Editing an antibody Fv against a Spodoptera FLYWCH-type domain-containing protein

The target was a FLYWCH-type domain-containing protein from Spodoptera, possibly just one domain of it: MGIGVHIERICVGKQRKQLIMISNYTFARTTTDDRYWNCSKKYSTKCPAKLRFSDSGALLHYELEHNHEPPSYFKTKAGHYVKLS

The starting Fv, with its heavy chain (HC) and light chain (LC) each numbered sequentially: VH: DVQLQESGPSLVKPSQTLSLTCSVTGDSVKTNFWSWIRKFPGNRLEYMGYVTRSGGARYNPSLKSRISITRDTSKNQYYLDLNSVTTEDTATYYCANWNGYYWGQGTLVTVSA VL: DIVLTQSPATLSVTPGNSVSLSCRASQSVYLQLHWYQQKSHESPRLLIKYIPKLMSGIPSRFSGSGSGTDFTLSINSVETEDFGMYFCQQRYGYLRTFGGGTKLEIK

Predicted starting complex, target first:
């Protein structure tokens, strides 16, 4: 069990897009490289938040400062997330 | 280099509206979120609310009926209006950016007959 | 509302000694906790953003630890410029709240 950052990997929508959720904020992979994650709002608000993982999955670097309010999500009974408008 | 400066009256009578201006240099009021915070005698800090980049605002529920935070992007300023003040609203008022990196110097507002 | 409880209210220390300041949240705020310092007649100064990230220009004798509901600001070898008020602030909810403060004073 992690004693620091509560990091949750979530699935969003019917496509089951994998995101990382921290404190109701979400992060998406920048490429096929699982080490680099940017805030889901990077391109819409130029949000600076990001995560960097080692090859072994350890969190090496993070910026948790966001420039927007967290998006709203609803967690279904099946455990999937749906973004609310 | 971002700088914020509060301006407005230092003395307000009970039942009147307290109105303050925050002037921002080095950053855009239009593209960022901006906060008002106050410090009461006895060193208690209270987060009052903030204005978003869309111009909407979010308020502390304890103040919701009396508070308005607005902005003027052409002047690069944002504002606090607090209605129906009482002596309990006496405090030092600060403007700050949303992430808390930059604060104004603070302005003491005394509410007194 | 997320309530932050700081203890002790006042902490007297001889320069050179180390201290720890406590901040406890009424519910989990994960790492979304800031520490501010405020000296007399000054505006608050951000020391630590999003535990444990120390702000640029803040001496390395300051450190933040904890997560969830229990947080600590540590000052190794307190210096005379460190005396003043210390506040925690949670930023998990849209309604940001502050702790009641700890006054660090010379013994």
């Amino acid at each position: 069990m992690g004693i620091g950052v509560h990091i949750e990997r979530i699935c969003v929508g019917k496509q089951r897009k994998q995101l990382i959720m921290i404190s109701n904020y979400t992060f998406a992979r920048t490429t096929t490289d699982d080490r680099y994650w940017n805030c889901s709002k990077k391109y819409s608000t130029k949000c600076p938040a990001k995560l960097r993982f080692s090859d072994s999955g350890a969190l090496l670097h993070y910026e948790l400062e966001h420039n927007h309010e967290p998006p709203s999500y609803f967690k279904t009974k099946a455990g999937h997330y749906v973004k609310l408008s | 280099d971002v700088q914020l400066q509060e301006s407005g009256p230092s003395l307000v009578k009970p039942s009147q509206t307290l109105s303050l201006t925050c002037s921002v240099t080095g950053d855009s009021v239009k593209t960022n979120f901006w906060s008002w915070i106050r410090k009461f005698p006895g060193n208690r800090l209270e987060y009052m609310g903030y204005v978003t980049r869309s111009g909407g605002a979010r308020y502390n529920p304890s103040l919701k009926s009396r508070i308005s935070i607005t902005r003027d992007t052409s002047k690069n300023q944002y504002y606090l209006d607090l209605n129906s003040v009482t002596t309990e609203d006496t405090a030092t008022y600060y403007c700050a950016n949303w992430n808390g990196y930059y604060w104004g110097q603070g302005t003491l507002v005394t509410v007194s007959a | 509302d997320i309530v932050l409880t700081q203890s002790p209210a006042t902490l007297s220390v001889t320069p050179g000694n180390s201290v720890s300041l406590s901040c406890r949240a009424s519910q989990s705020v994960y790492l979304q906790l800031h520490w501010y310092q405020q000296k007399s007649h000054e505006s608050p100064r951000l020391l630590i953003k999003y535990i444990p990230k120390l702000m640029s220009g803040i001496p390395s004798r300051f450190s933040g630890s904890g997560s969830g509901t229990d947080f600590t600001l540590s000052i190794n070898s307190v210096e005379t410029e460190d005396f003043g008020m210390y506040f925690c602030q949670q930023r998990y909810g849209y309604l940001r709240t502050f702790g009641g403060g700890t006054k660090l004073e010379i013994k």

Every structure and binding outcome here was predicted, not measured.

The first design, LC Y30->D in CDR-L1, was a predicted improvement on the starting antibody. The tyrosine had rested against target H6, whereas the aspartate touched target V5 and hydrogen-bonded to target S23. A short carboxylate suits a serine hydroxyl, though new contacts from LC Y94 to target E69 and P70 may also have helped. This design became the baseline.

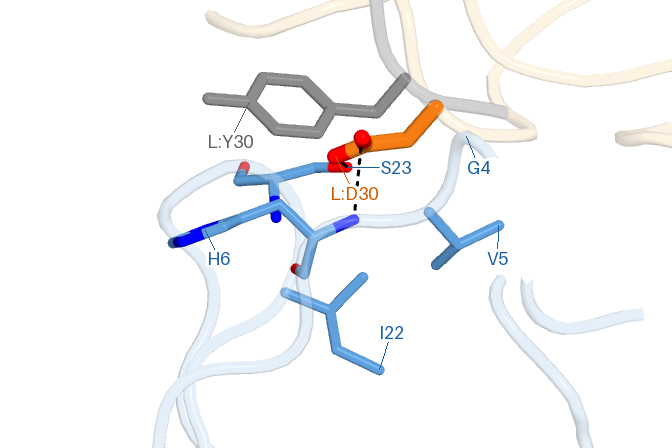
LC Y30->D near target V5, H6 and S23, with the old side chain gray, the new one orange and target residues blue. Dashes in these pictures mark polar contacts in a single prediction; the discussion ignores those that don't recur across predictions.

With LC Q32->S in the same loop, predicted binding was about level with the baseline. The glutamine had lain against target S23, which the shorter serine only grazed. Elsewhere, LC K53 gained a salt bridge to target E63, possibly offsetting the loss. The glutamine stayed.

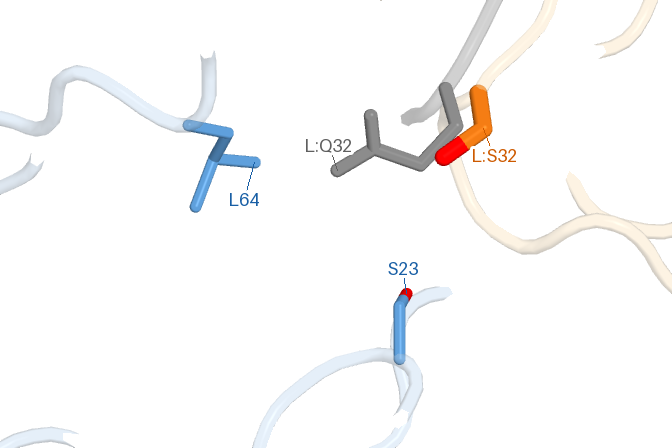
LC Q32->S beside target S23 and L64.

The LC Y94->W variant, in CDR-L3, was predicted to bind more weakly than the baseline. The tyrosine had touched target E69 and P70 and hydrogen-bonded to the P70 backbone, while the tryptophan found no lasting contact. Its bulkier ring may have been awkward to accommodate, and the edit was dropped.

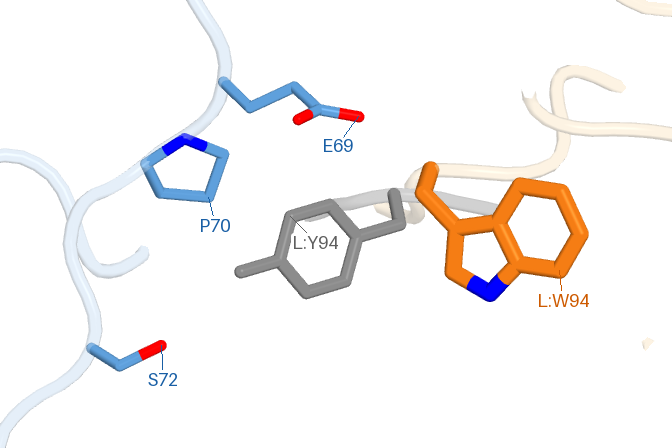
LC Y94->W near target E69, P70 and S72.

HC R53->H, in CDR-H2, reduced the computed affinity. The arginine had donated a hydrogen bond to the backbone of target N67, which histidine was probably too short to reach. HC N99 also lost its bond to the target H66 backbone, so the damage seemed to spread along this target loop. The arginine was retained.

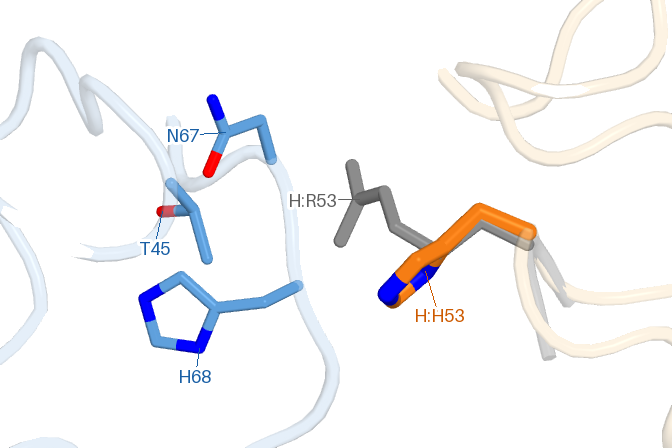
HC R53->H with target T45, N67 and H68.

HC R58->H, also in CDR-H2, gave a poorer predicted binder. The arginine had lain along target E69 and formed a salt bridge with it. Histidine managed a hydrogen bond to that glutamate, but being shorter and mostly neutral, it was presumably an inadequate substitute. The baseline stood.

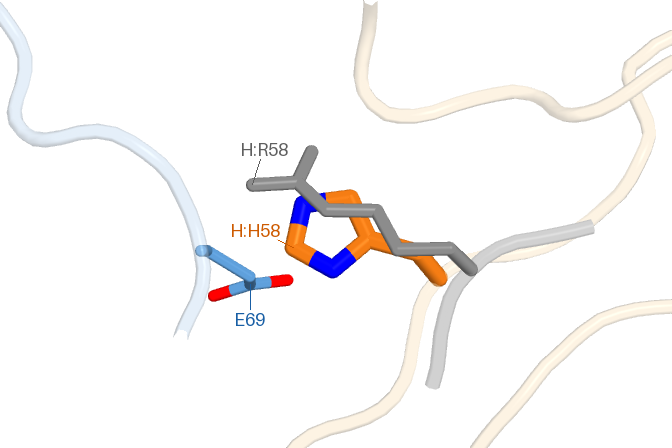
HC R58->H opposite target E69.

Back in CDR-L1, LC L31->V was a modelled improvement on the baseline. The leucine had touched target V5, Y62 and L64, but the valine reached only V5, so the contacts alone did not explain the gain. Perhaps a compact hydrophobic residue let the loop sit more comfortably. The valine joined LC D30 in the new baseline.

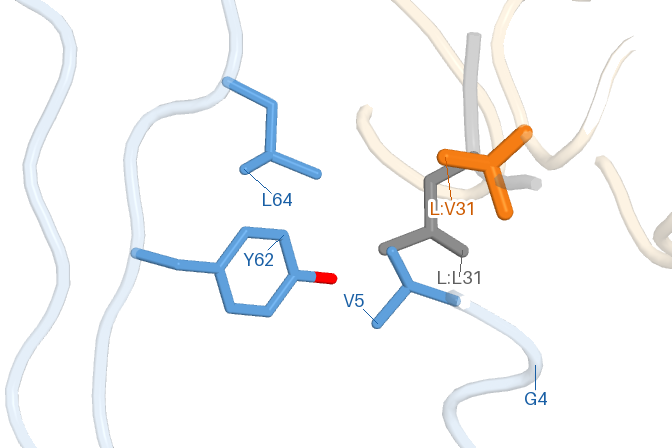
LC L31->V among target G4, V5, Y62 and L64.

With HC R58->Y, predicted binding fell far below the baseline. The CDR-H2 salt bridge to target E69 disappeared, and unlike histidine, the tyrosine held no stable contact in its place. Losing the charge without even a compensating hydrogen bond could account for the steeper fall. The edit was discarded.

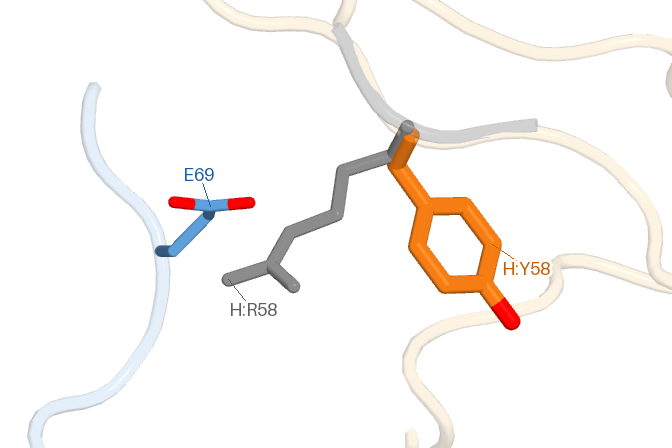
HC R58->Y opposite target E69.

The computed binding of the HC Y101->R variant, in CDR-H3, was roughly on par with the baseline. The tyrosine had touched and hydrogen-bonded to target E65, and the arginine made a salt bridge instead. Although the charges matched, HC R58 fitted less closely against target E69 and LC Y94 no longer nestled against target P70. The baseline was unchanged.

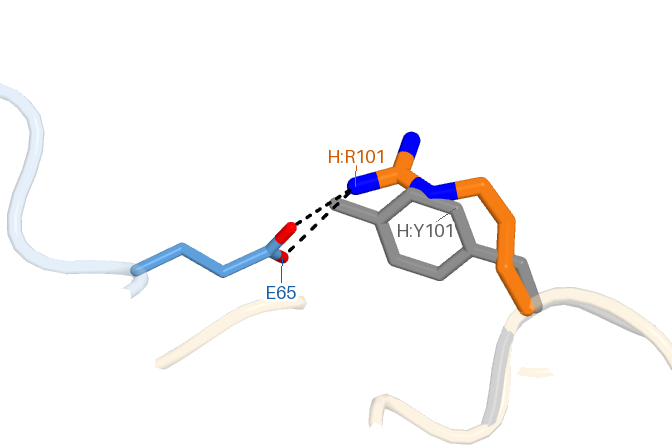
HC Y101->R beside target E65.

LC K53->Q, in CDR-L2, lowered the predicted affinity. The lysine had leaned on target Y62, and the glutamine did likewise while adding a hydrogen bond to its backbone. Farther away, LC Y94 lost its bond to the target P70 backbone. The missing positive charge may have mattered more than the new bond, given the acidic target E63 nearby. The lysine stayed.

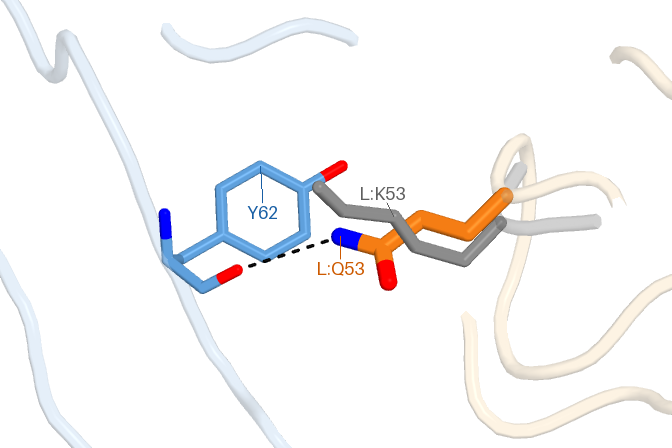
LC K53->Q against target Y62.

HC R58->N made a worse binder in the prediction. Like histidine, asparagine reduced the CDR-H2 salt bridge with target E69 to a hydrogen bond, and this time LC Y94 also let go of target E69 and P70. Every replacement pointed toward a need for arginine's charge and reach, and it was kept.

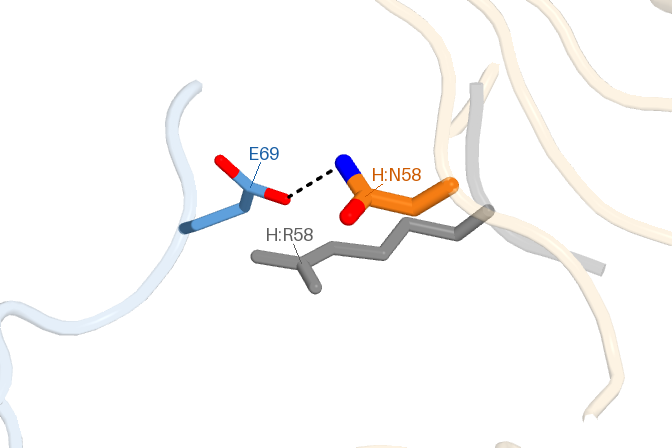
HC R58->N opposite target E69.

The next design combined HC F33->Y in CDR-H1, HC Y101->R in CDR-H3 and LC Y94->R in CDR-L3, and was a predicted advance on the baseline. HC Y33 lay against target H68 and E69 just as the phenylalanine had. HC R101 again swapped tyrosine's contacts with target E65 for a salt bridge, while LC R94 gave up target E69 and P70 and settled on no partner.

Extra positive charge might suit this acidic stretch, but no single edit could take the credit, and HC Y101->R alone had been about neutral. Evidently the LC Y94 contacts were dispensable in this setting, so their loss may not fully explain the earlier tryptophan result. All three edits entered the baseline.

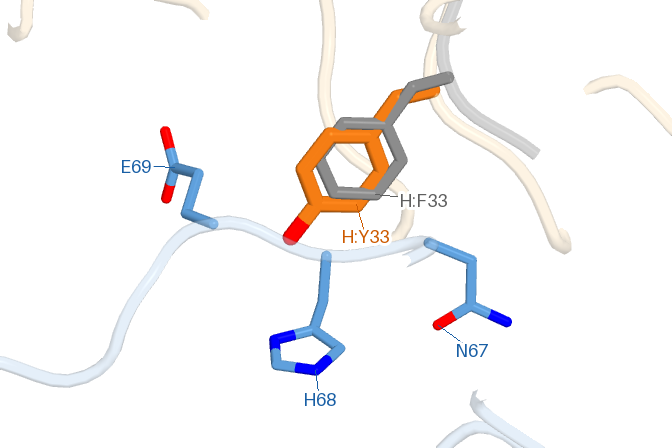
HC F33->Y beside target N67, H68 and E69.

With HC R101->P in CDR-H3, modelled binding stayed essentially flat. Proline made no persistent contact, so the salt bridge to target E65 vanished, as did the hydrogen bond from HC N99 to that glutamate. The contacts did not explain why this cost so little, but the position appeared tolerant. The arginine remained.

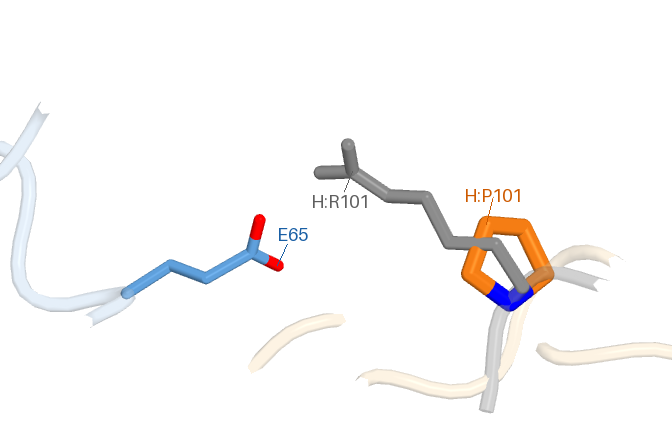
HC R101->P near target E65.

The LC K53->I variant was expected to bind far more weakly than the baseline. Isoleucine still touched target Y62, and new hydrogen bonds joined LC Q32 to target S23 and the LC I51 backbone to target Y62. However, LC Y50 lost its contact with target Y62 and its bond to target E63, and LC K49 drew back from target E65. As with glutamine, the charge was gone, and a branched, nonpolar residue probably disturbed CDR-L2 further. The edit was rejected.

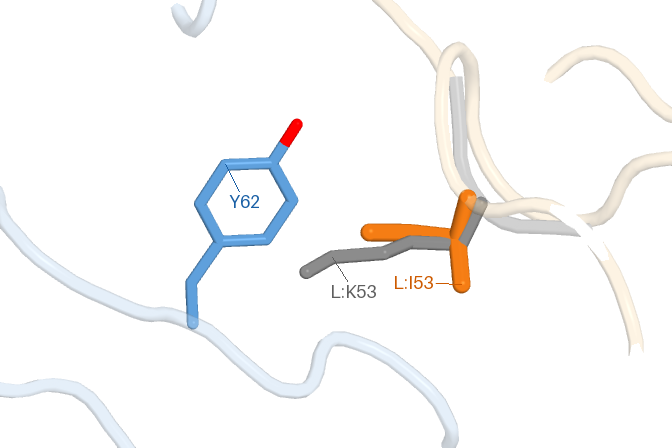
LC K53->I against target Y62.

LC V31->K, in CDR-L1, sharply reduced the predicted affinity. Valine had touched only target V5. Lysine kept that contact and extended to target I3, hydrogen-bonding to its backbone, while HC N99 lost its bond to the target H66 backbone. A long, charged side chain probably suited this hydrophobic patch poorly, in keeping with valine's advantage over leucine. The valine stayed.

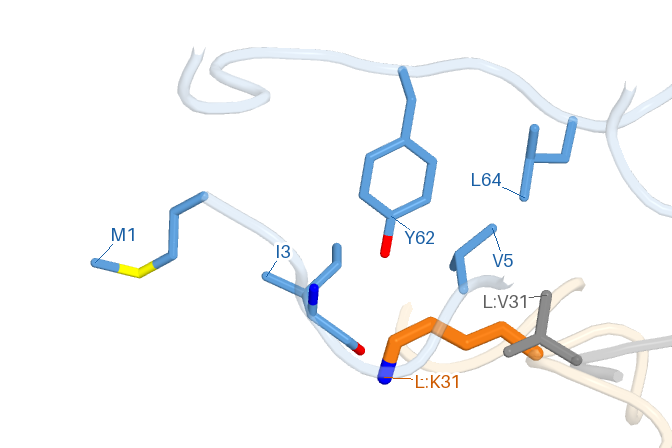
LC V31->K among target I3, V5, Y62 and L64.

LC K49->Y, in the framework just before CDR-L2, yielded a weaker predicted binder. Both residues touched target E65, but the salt bridge to target E63 became a hydrogen bond. Next door, LC Y50 lost its contact with target Y62 and its bonds to target E63 and the L64 backbone, although LC K53 gained a bond to the target Y62 backbone. The neutral ring likely both weakened the charge pairing and crowded its neighbour, and it was not adopted.

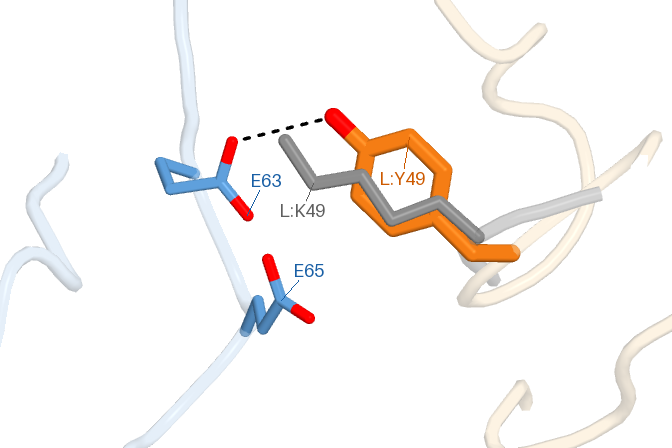
LC K49->Y with target E63 and E65.

Together, LC D30->E and LC Q32->M in CDR-L1 and LC P52->N in CDR-L2 were a computed step back from the baseline. The aspartate had hydrogen-bonded to target S23 and the H6 backbone, whereas glutamate concentrated on S23, bonding to both side chain and backbone. Methionine kept glutamine's contact with target S23 and added target Y25. Asparagine met target I3, where proline had only brushed target Y62.

LC V31 also reached target L64, and LC I51 reached target I3, but LC K49 and Y50 suffered the same losses as with LC K53->I. That loosening may have outweighed the additions, though no one edit could be blamed. None was carried forward.

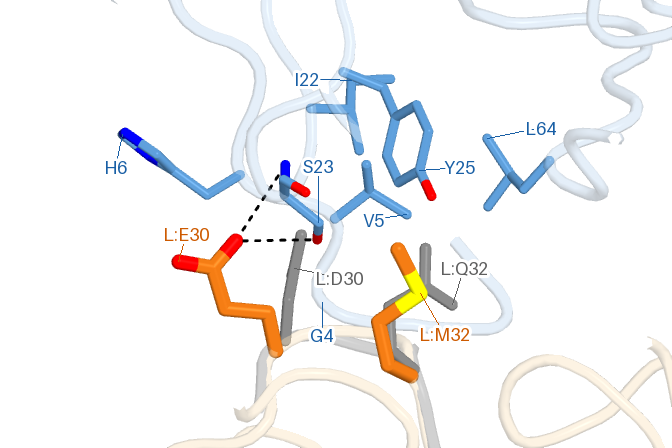
LC D30->E and LC Q32->M near target V5, H6, S23 and Y25.

With LC Y92->M in CDR-L3, predicted binding was about the same as the baseline. Methionine lay against target S23 as tyrosine had, suggesting that this contact did not require an aromatic ring. The tyrosine was retained.

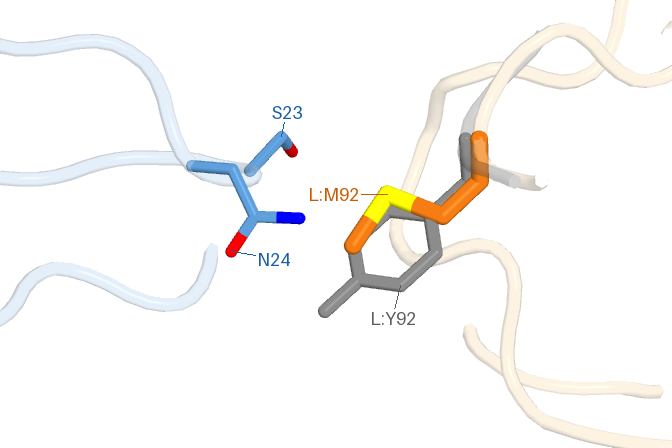
LC Y92->M beside target S23 and N24.

The best design overall therefore carried HC F33->Y, HC Y101->R, LC Y30->D, LC L31->V and LC Y94->R. It was predicted to bind far better than the start, with moderate confidence in the modelled interface.

Its sequence was: VH: DVQLQESGPSLVKPSQTLSLTCSVTGDSVKTNYWSWIRKFPGNRLEYMGYVTRSGGARYNPSLKSRISITRDTSKNQYYLDLNSVTTEDTATYYCANWNGRYWGQGTLVTVSA VL: DIVLTQSPATLSVTPGNSVSLSCRASQSVDVQLHWYQQKSHESPRLLIKYIPKLMSGIPSRFSGSGSGTDFTLSINSVETEDFGMYFCQQRYGRLRTFGGGTKLEIK

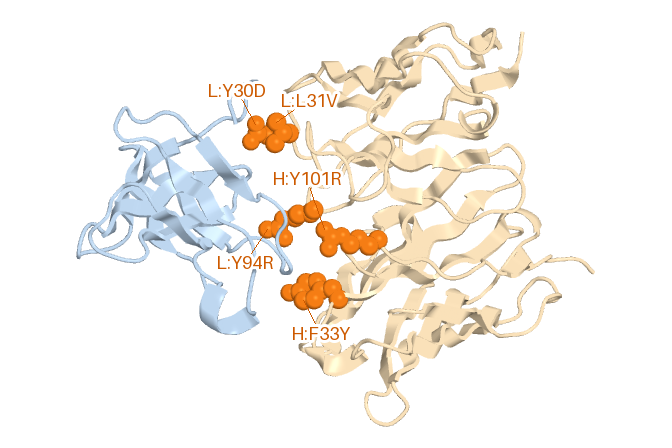
The final complex, with the target pale blue, the binder pale orange and side chains that differ from the start as orange spheres.

Taken together, the predictions favored a binder that grips the target from Y62 to E69 with long, positive side chains and aromatic rings. The clearest preferences were for arginine at HC 58 against target E69, arginine at HC 53 reaching the target N67 backbone, lysine at LC 49 paired with target E63, and lysine at LC 53 beside target Y62. HC Y33, Y50 and W98 lined the target N67 to E69 segment, HC N99 bonded to target E65 and H66, and LC Y50 spanned target Y62 to E65. Of these supporting positions, only HC 33 was varied.

Near the target's N-terminus, the models preferred compact residues, with aspartate at LC 30 for target S23 and the H6 backbone, and valine at LC 31 for target V5. HC 101, LC 32 and LC 92 tolerated the single edits tried. The predictions argued against neutralizing the key arginines and lysines, placing lysine at LC 31 or tryptophan at LC 94, and gaining peripheral contacts at the expense of the hold that LC K49 and Y50 had on the target.